# Reshaping a minibinder for a bacterial nitrogen regulatory protein

An arginine stands out on this bacterial nitrogen regulatory protein, sharing its site with two histidines and several leucines. A 93-residue minibinder lays its second helix across them.

Target: MFPEGFIDPQRILCGVEISSKKRSLEMLGGLFAATDSGLSQDMVFDALLQRERLGSTGLGRGIALPHARMAQIKRAVGAFIQTTQGVDFDAIDNQPVDLAFAMLVPEEATEEHLQLLSKLASLFGDKTFCDRLRQCRSPDEVIELIQQPSPEPSQQ

Starting binder: QSEREVISASALARFFSEVVLRIRSIFARNILLVDLYEIAERNGHDELAEGLEAFQRRFRRALRERGPDGPDEDSPEEQELAERFRRWLRRQQ

Predicted complex (target, then binder):
Amino acid sequence: MFPEGFIDPQRILCGVEISSKKRSLEMLGGLFAATDSGLSQDMVFDALLQRERLGSTGLGRGIALPHARMAQIKRAVGAFIQTTQGVDFDAIDNQPVDLAFAMLVPEEATEEHLQLLSKLASLFGDKTFCDRLRQCRSPDEVIELIQQPSPEPSQQ
Amino acid sequence: QSEREVISASALARFFSEVVLRIRSIFARNILLVDLYEIAERNGHDELAEGLEAFQRRFRRALRERGPDGPDEDSPEEQELAERFRRWLRRQQ
Repeated sequence: MFPEGFIDPQRILCGVEISSKKRSLEMLGGLFAATDSGLSQDMVFDALLQRERLGSTGLGRGIALPHARMAQIKRAVGAFIQTTQGVDFDAIDNQPVDLAFAMLVPEEATEEHLQLLSKLASLFGDKTFCDRLRQCRSPDEVIELIQQPSPEPSQQ
Repeated sequence: QSEREVISASALARFFSEVVLRIRSIFARNILLVDLYEIAERNGHDELAEGLEAFQRRFRRALRERGPDGPDEDSPEEQELAERFRRWLRRQQ
């Protein structure tokens, strides 16, 4: 389960035509800024890029998890894009990326940051889930998939 | 800087051992290692940060050797690397 407000159809785009990592991060920055008047596209882009420069957030197998901690963020928020063709993200498996889920968290929320990122990494590490995401044509379909129970959430 | 409350080295080590190493996708662990390193460095946990960086380098090498078609689950070598690092973490606390 994700925090309230983490998933928002206004921050989801399917079938976008983007050809570079930079433009992907710029578009994700715009999605966050569209639902938060305290943010600008450039501000979020710069934060996402700063984390990206520490090491690619290309998870592998067509997935990227761009993310950043920002002082301007009061609660964790996510954004998602699915591209029509693969984008070079310098992923460790050298595969292009067509699914990117971005996350912004409050700068002081270190444990929440790590817990959310691990949950996203586990979810997007599931090939069946990602293949179903690639078939989505609307934000509502994406939200429905993301909010389904994750594999083995109660097997502790 | 708004990161006034310092997360302890033991809390980071515990998160690595109890959460990161249990993530099914081995490729996903690599991303979390970068964030753990950055957090350790920013909070002045220099020995932990050095250990995390060294572990990450060996882990990334193992990932590249397995290739894009490799299984998501740990190999015996990766399991041994994680266990040796977990033992090292306990000695640092």

Every structure and outcome here is a computed prediction, with no laboratory measurement behind it. Each mutant is made from and compared with the parent, the best design so far, and replaces it only by doing better. Residues belong to the binder unless marked as the target's.

## 1. Positions 2 and 39

Leucine in place of Ser2 and arginine in place of Ile39 are predicted to reduce affinity. Ile39, on helix 2, rests against target Thr110 and Leu114. Arginine gives up that packing and approaches target Arg69, which probably repels it. Leu2 makes no lasting contact.

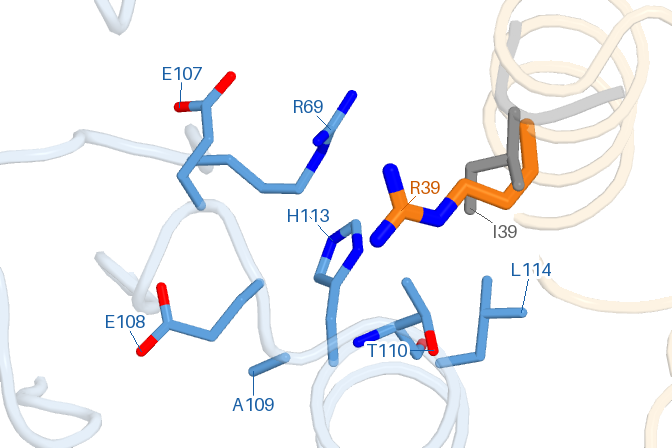
Arginine (orange) in place of Ile39 (gray), with target Arg69, Thr110 and Leu114 (blue). Only one of the repeated predictions is pictured each time, with dashes for its possible hydrogen bonds; a bond that most other predictions lack is treated as absent in the text.

## 2. Positions 6 and 15

With leucine in place of both Val6 and Phe15, the binder is expected to bind better. On helix 1, Leu15 keeps target Leu114 and trades target Gln115 for Glu111, while Leu6 only grazes the target. Val19 and Leu32 now reach target Leu114 as Ile39 leaves it, suggesting that the smaller side chain lets its neighbors resettle. Both substitutions carry forward.

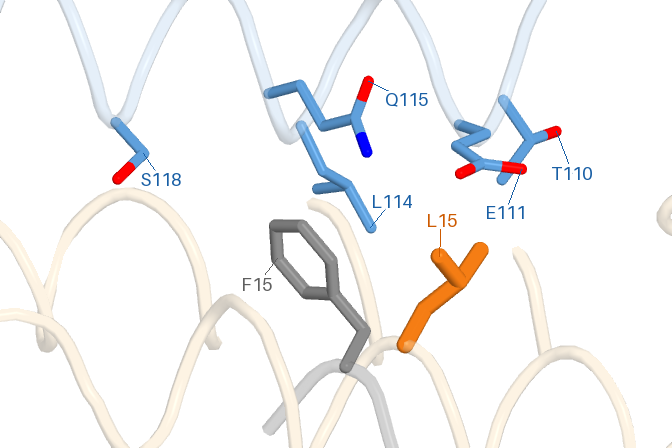
Leucine in place of Phe15, with target Glu111, Leu114 and Gln115.

## 3. Positions 32 and 73

Carrying arginine in place of Leu32 and aspartate in place of Glu73, the binder is severely impaired in predicted binding. No reliable complex emerges. Glu73 is peripheral, but Leu32 lies against target Leu114 and Leu117, a greasy patch that probably rejects a charge.

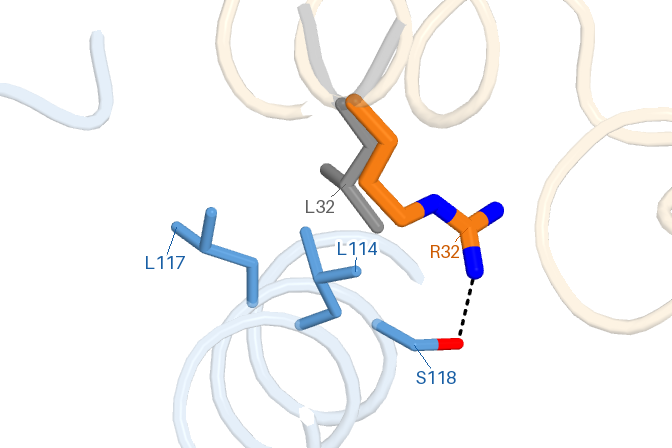
Arginine in place of Leu32, with target Leu114 and Leu117.

## 4. Positions 35 and 39

Given tryptophan in place of both Asp35 and Ile39, the modelled hold loosens greatly. Asp35 forms a salt bridge with target Arg51 and hydrogen bonds with target His67 and His113. The bulky rings find new packing, but the binder shifts, and that packing apparently cannot replace the polar network.

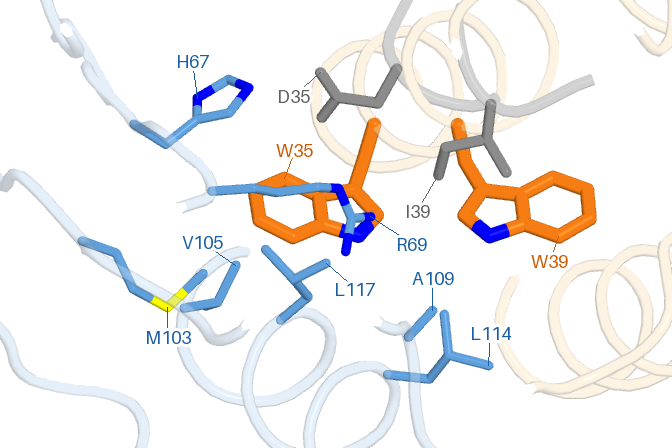
Tryptophans in place of Asp35 and Ile39, with target His67, Met103 and Ala109.

## 5. Positions 32 and 42

The mutant with arginine in place of Leu32 and histidine in place of Arg42 is a far weaker predicted binder. Removing a positive charge near target Arg69 does not rescue Arg32, and again the binder cannot be placed reliably. The shared substitution is the likely cause.

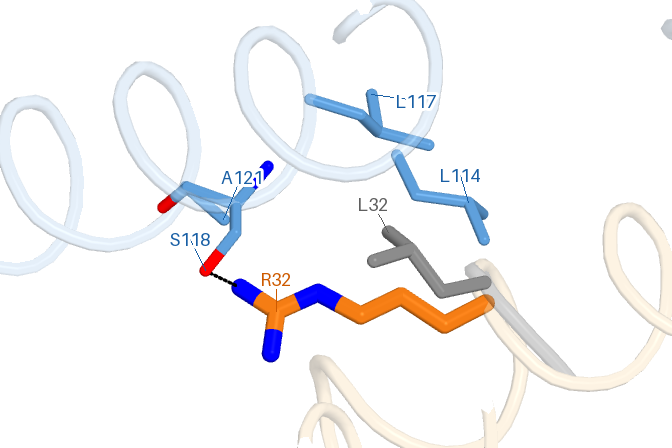
Arginine in place of Leu32, with target Leu114, Leu117 and Ala121.

## 6. Positions 31 and 72

Arginine in place of Ile31 and alanine in place of Asp72 sharply reduce predicted affinity, leaving the binding mode uncertain. Ile31 nestles against target Thr57 and Leu59, and its backbone hydrogen-bonds to target Arg51, so a long cation probably fits poorly. Asp72 only brushes target Arg61.

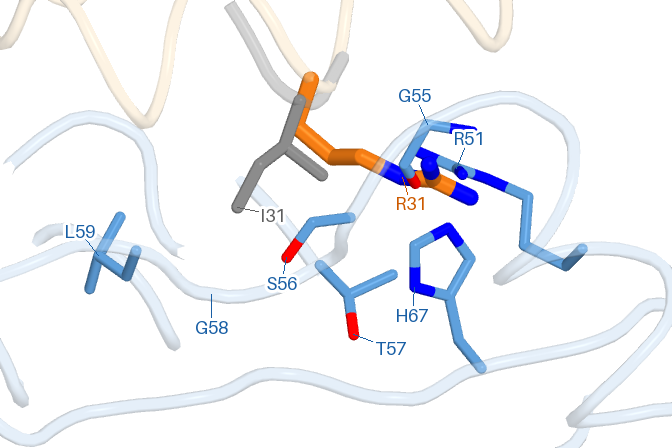
Arginine in place of Ile31, overlaid on the parent's pose, with target Arg51, Thr57 and Leu59.

## 7. Positions 3 and 27

With aspartate in place of Glu3 and tyrosine in place of Phe27, expected binding is about the same. Either ring lies against target Leu59 and Ile92, so the hydroxyl seems to add little. Position 3 hardly engages the target, and the parent stays.

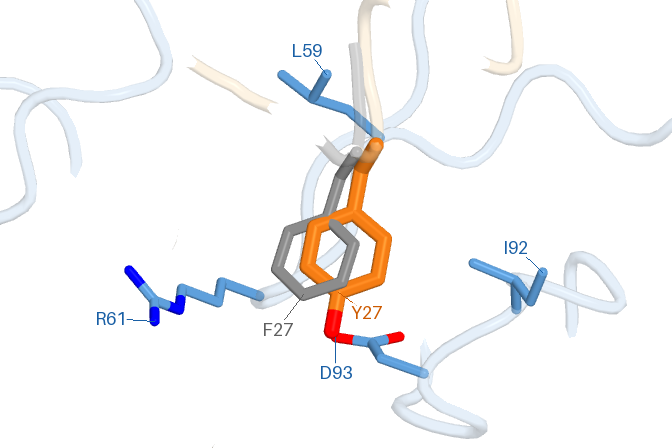
Tyrosine in place of Phe27, with target Leu59 and Ile92.

## 8. Positions 23 and 37

Carrying glutamine in place of Ile23 and alanine in place of Tyr37, the binder improves in predicted binding. The loop isoleucine simply leans on target Ser118. Glutamine hydrogen-bonds to that serine's backbone and side chain and to target Ser122, plausibly a better match for this polar spot. Position 37 has no steady partner, though an indirect effect is possible. Both substitutions are kept.

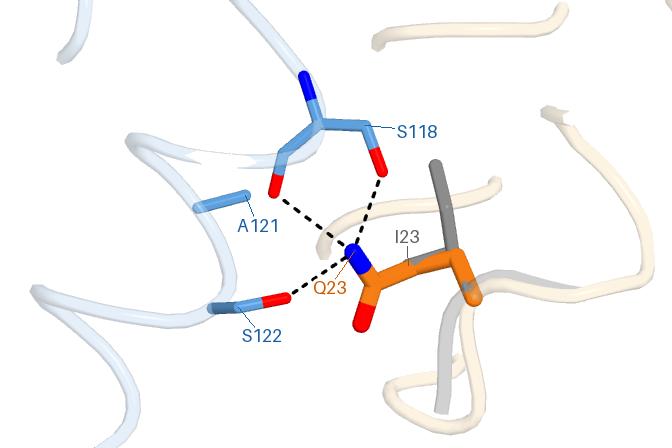
Glutamine in place of Ile23, with target Ser118 and Ser122.

## 9. Positions 15 and 63

Given tyrosine in place of Leu15 and phenylalanine in place of Leu63, the computed hold loosens greatly. Tyr15 still meets target Glu111 and Leu114, and Phe63 still meets target Ile92. However, Val19 leaves target Gln115 and Gln23 loses its bond to the target backbone, so the larger rings may displace other contacts.

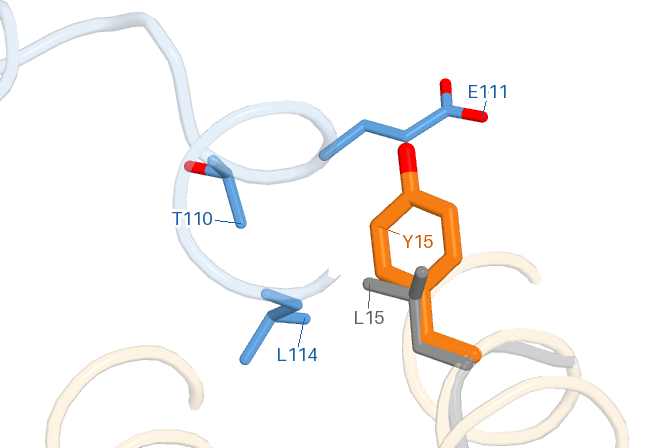
Tyrosine in place of Leu15, with target Glu111 and Leu114.

## 10. Positions 12 and 42

The mutant with methionine in place of Leu12 and glutamate in place of Arg42 is a weaker predicted binder. Glutamate turns a like-charge encounter with target Arg69 into a salt bridge, and position 12 stays off the interface. These contacts do not explain the loss.

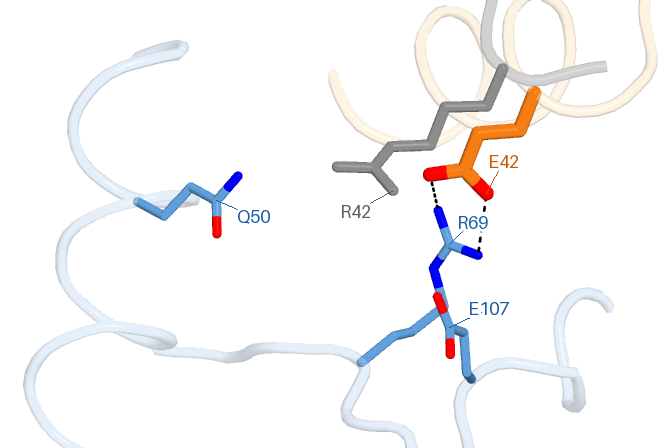
Glutamate in place of Arg42, with target Arg69 and Glu107.

## 11. Positions 34 and 48

Alanine in place of Val34 and phenylalanine in place of Leu48 lower predicted affinity. Valine fits against target Arg51 and Leu54, which alanine scarcely reaches. Lost packing is a plausible cause, although Phe48, off the interface on helix 3, could affect the fold.

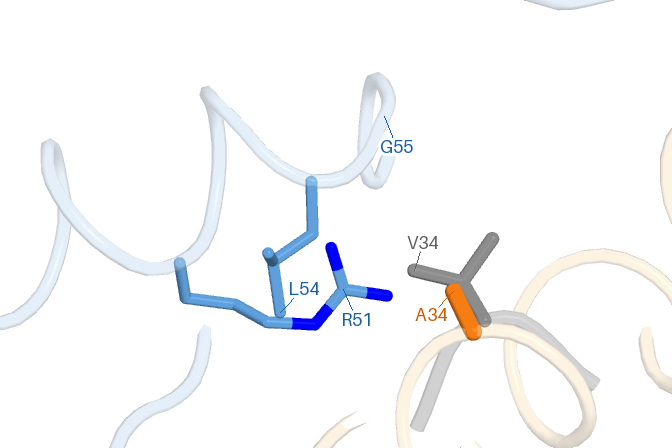
Alanine in place of Val34, with target Arg51 and Leu54.

## 12. Positions 27 and 75

With arginine in place of Phe27 and threonine in place of Ser75, the binder is expected to bind better. Arg27 gives up target Leu59, keeps target Ile92 and adds a salt bridge to target Asp93. That gain seems to outweigh its nearness to target Arg61, which also loses its bonds to Gly70 and Asp72. Thr75 has no lasting contact. This mutant becomes the parent.

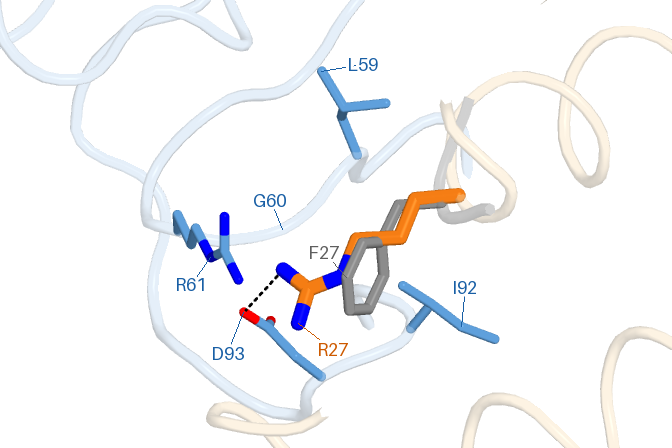
Arginine in place of Phe27, with target Arg61, Ile92 and Asp93.

## 13. Positions 3 and 19

Carrying phenylalanine in place of Glu3 and glutamate in place of Val19, the binder is impaired in modelled binding. Glu19 retains valine's packing partners and hydrogen-bonds to target Gln115, but nearby target Glu111 may repel it. Glu38 also loses its salt bridge to target Arg69. Position 3 remains unengaged.

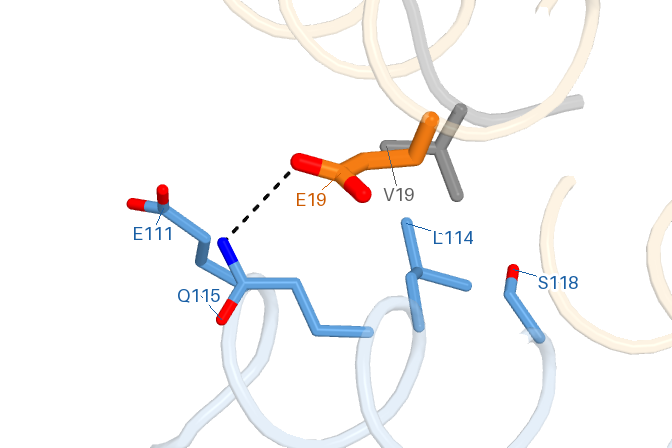
Glutamate in place of Val19, with target Glu111, Leu114 and Gln115.

## 14. Positions 11 and 30

Given serine in place of Ala11 and valine in place of Asn30, the predicted hold is about unchanged. Asn30 only skims target Ile92, and neither new residue finds a steady partner, so little seems at stake. The parent stays.

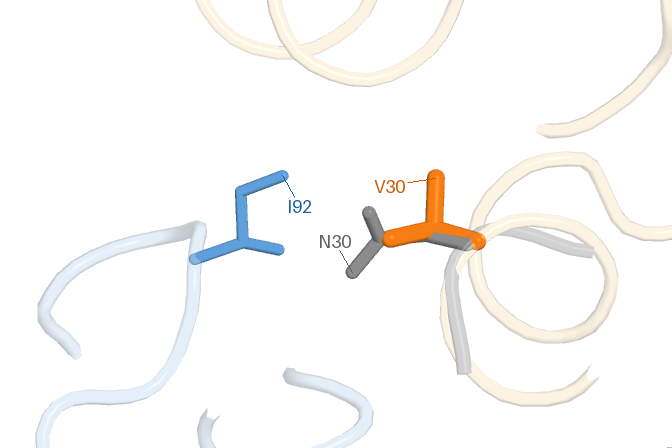
Valine in place of Asn30, with target Ile92.

## 15. Positions 15 and 68

The mutant with arginine in place of Leu15 and lysine in place of Pro68 is computed to bind more weakly. Arg15 pairs with target Glu111 but abandons target Leu114, while Lys68 loses proline's fit against target Gln95. The salt bridge apparently does not repay the lost packing.

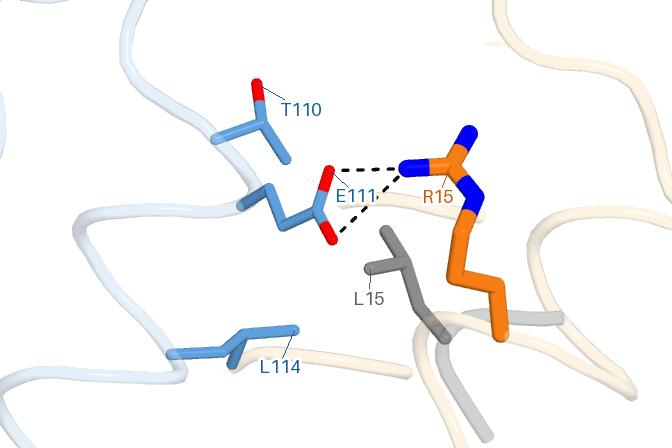
Arginine in place of Leu15, with target Glu111 and Leu114.

## 16. Positions 34 and 68

Phenylalanine in place of Val34 and asparagine in place of Pro68 reduce predicted affinity. Both keep their partners, and the ring also reaches target Gly55. Yet Ile31 loses its backbone hydrogen bond to target Arg51, perhaps through crowding.

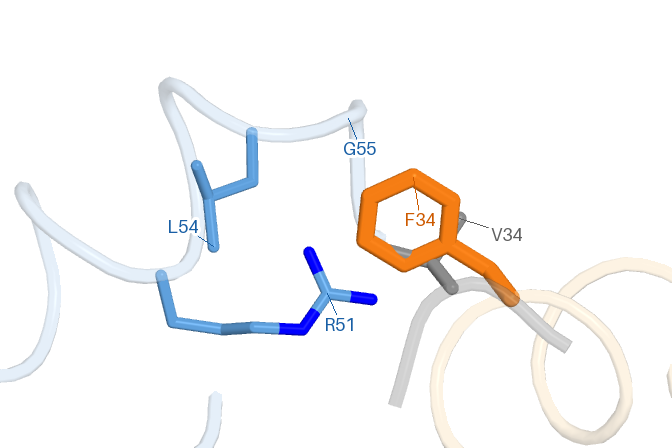
Phenylalanine in place of Val34, with target Arg51, Leu54 and Gly55.

## 17. Positions 15 and 27

With phenylalanine in place of Leu15 and methionine in place of Arg27, the binder is expected to bind far worse. Methionine settles against target Leu59 and Arg61, forfeiting the salt bridge to target Asp93. Phe15 regains target Gln115, while Leu32 leaves target Leu114 and Asp35 loses its bond to target His113. Either substitution could contribute.

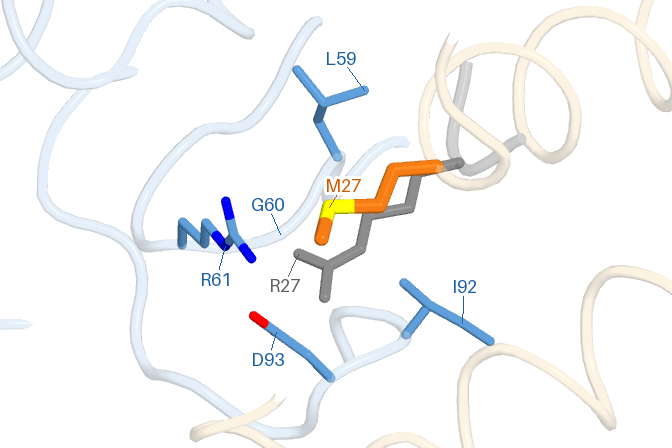
Methionine in place of Arg27, with target Leu59, Arg61 and Asp93.

## 18. Positions 35 and 70

Carrying tyrosine in place of Asp35 and aspartate in place of Gly70, the binder is greatly impaired in predicted binding. Tyrosine touches target His67 and His113 without aspartate's hydrogen bonds, and the salt bridge to target Arg51 disappears. As with tryptophan, the lost network probably dominates, despite a backbone hydrogen bond from Asp70 to target Arg61.

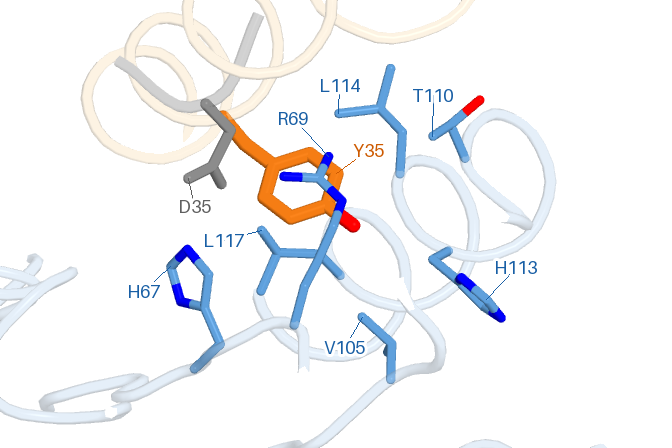
Tyrosine in place of Asp35, with target His67, His113 and Leu117.

## What the target wants

The best design is mutant 12, predicted to bind far better than the start, in a confidently modelled complex. It carries Leu6, Leu15, Gln23, Arg27, Ala37 and Thr75. These arrive in pairs, so their individual contributions are inferred.

Final binder: QSERELISASALARLFSEVVLRQRSIRARNILLVDLAEIAERNGHDELAEGLEAFQRRFRRALRERGPDGPDEDTPEEQELAERFRRWLRRQQ

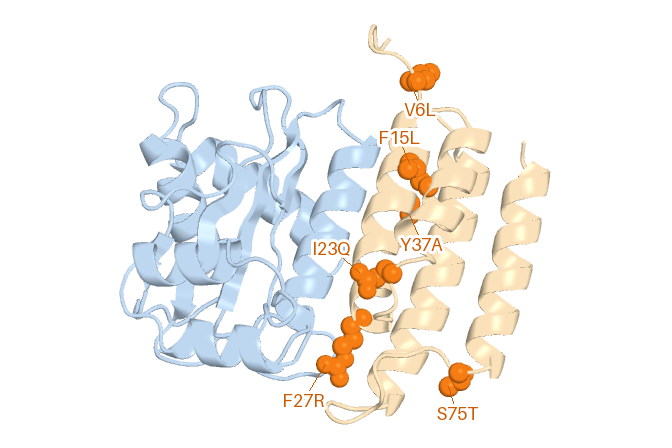
The final complex, with the target pale blue, the binder pale orange and the substituted side chains as orange spheres.

The predictions favor an interface built on helix 2, with Asp35 bonded to target Arg51, His67 and His113. Around it they favor medium aliphatic side chains at positions 31, 32, 34 and 39, joined by Leu15 and Val19 over target Leu114. At the edges, they favor glutamine at 23 for the target's serines and arginine at 27 for target Asp93, while helix 3 covers target Ile92.

They disfavor aromatic rings at 15 or 35, charges at 15, 19, 31, 32 or 39, and side chains much smaller or larger than valine at 34. A new salt bridge alone does not assure better predicted binding, especially where it costs hydrophobic packing.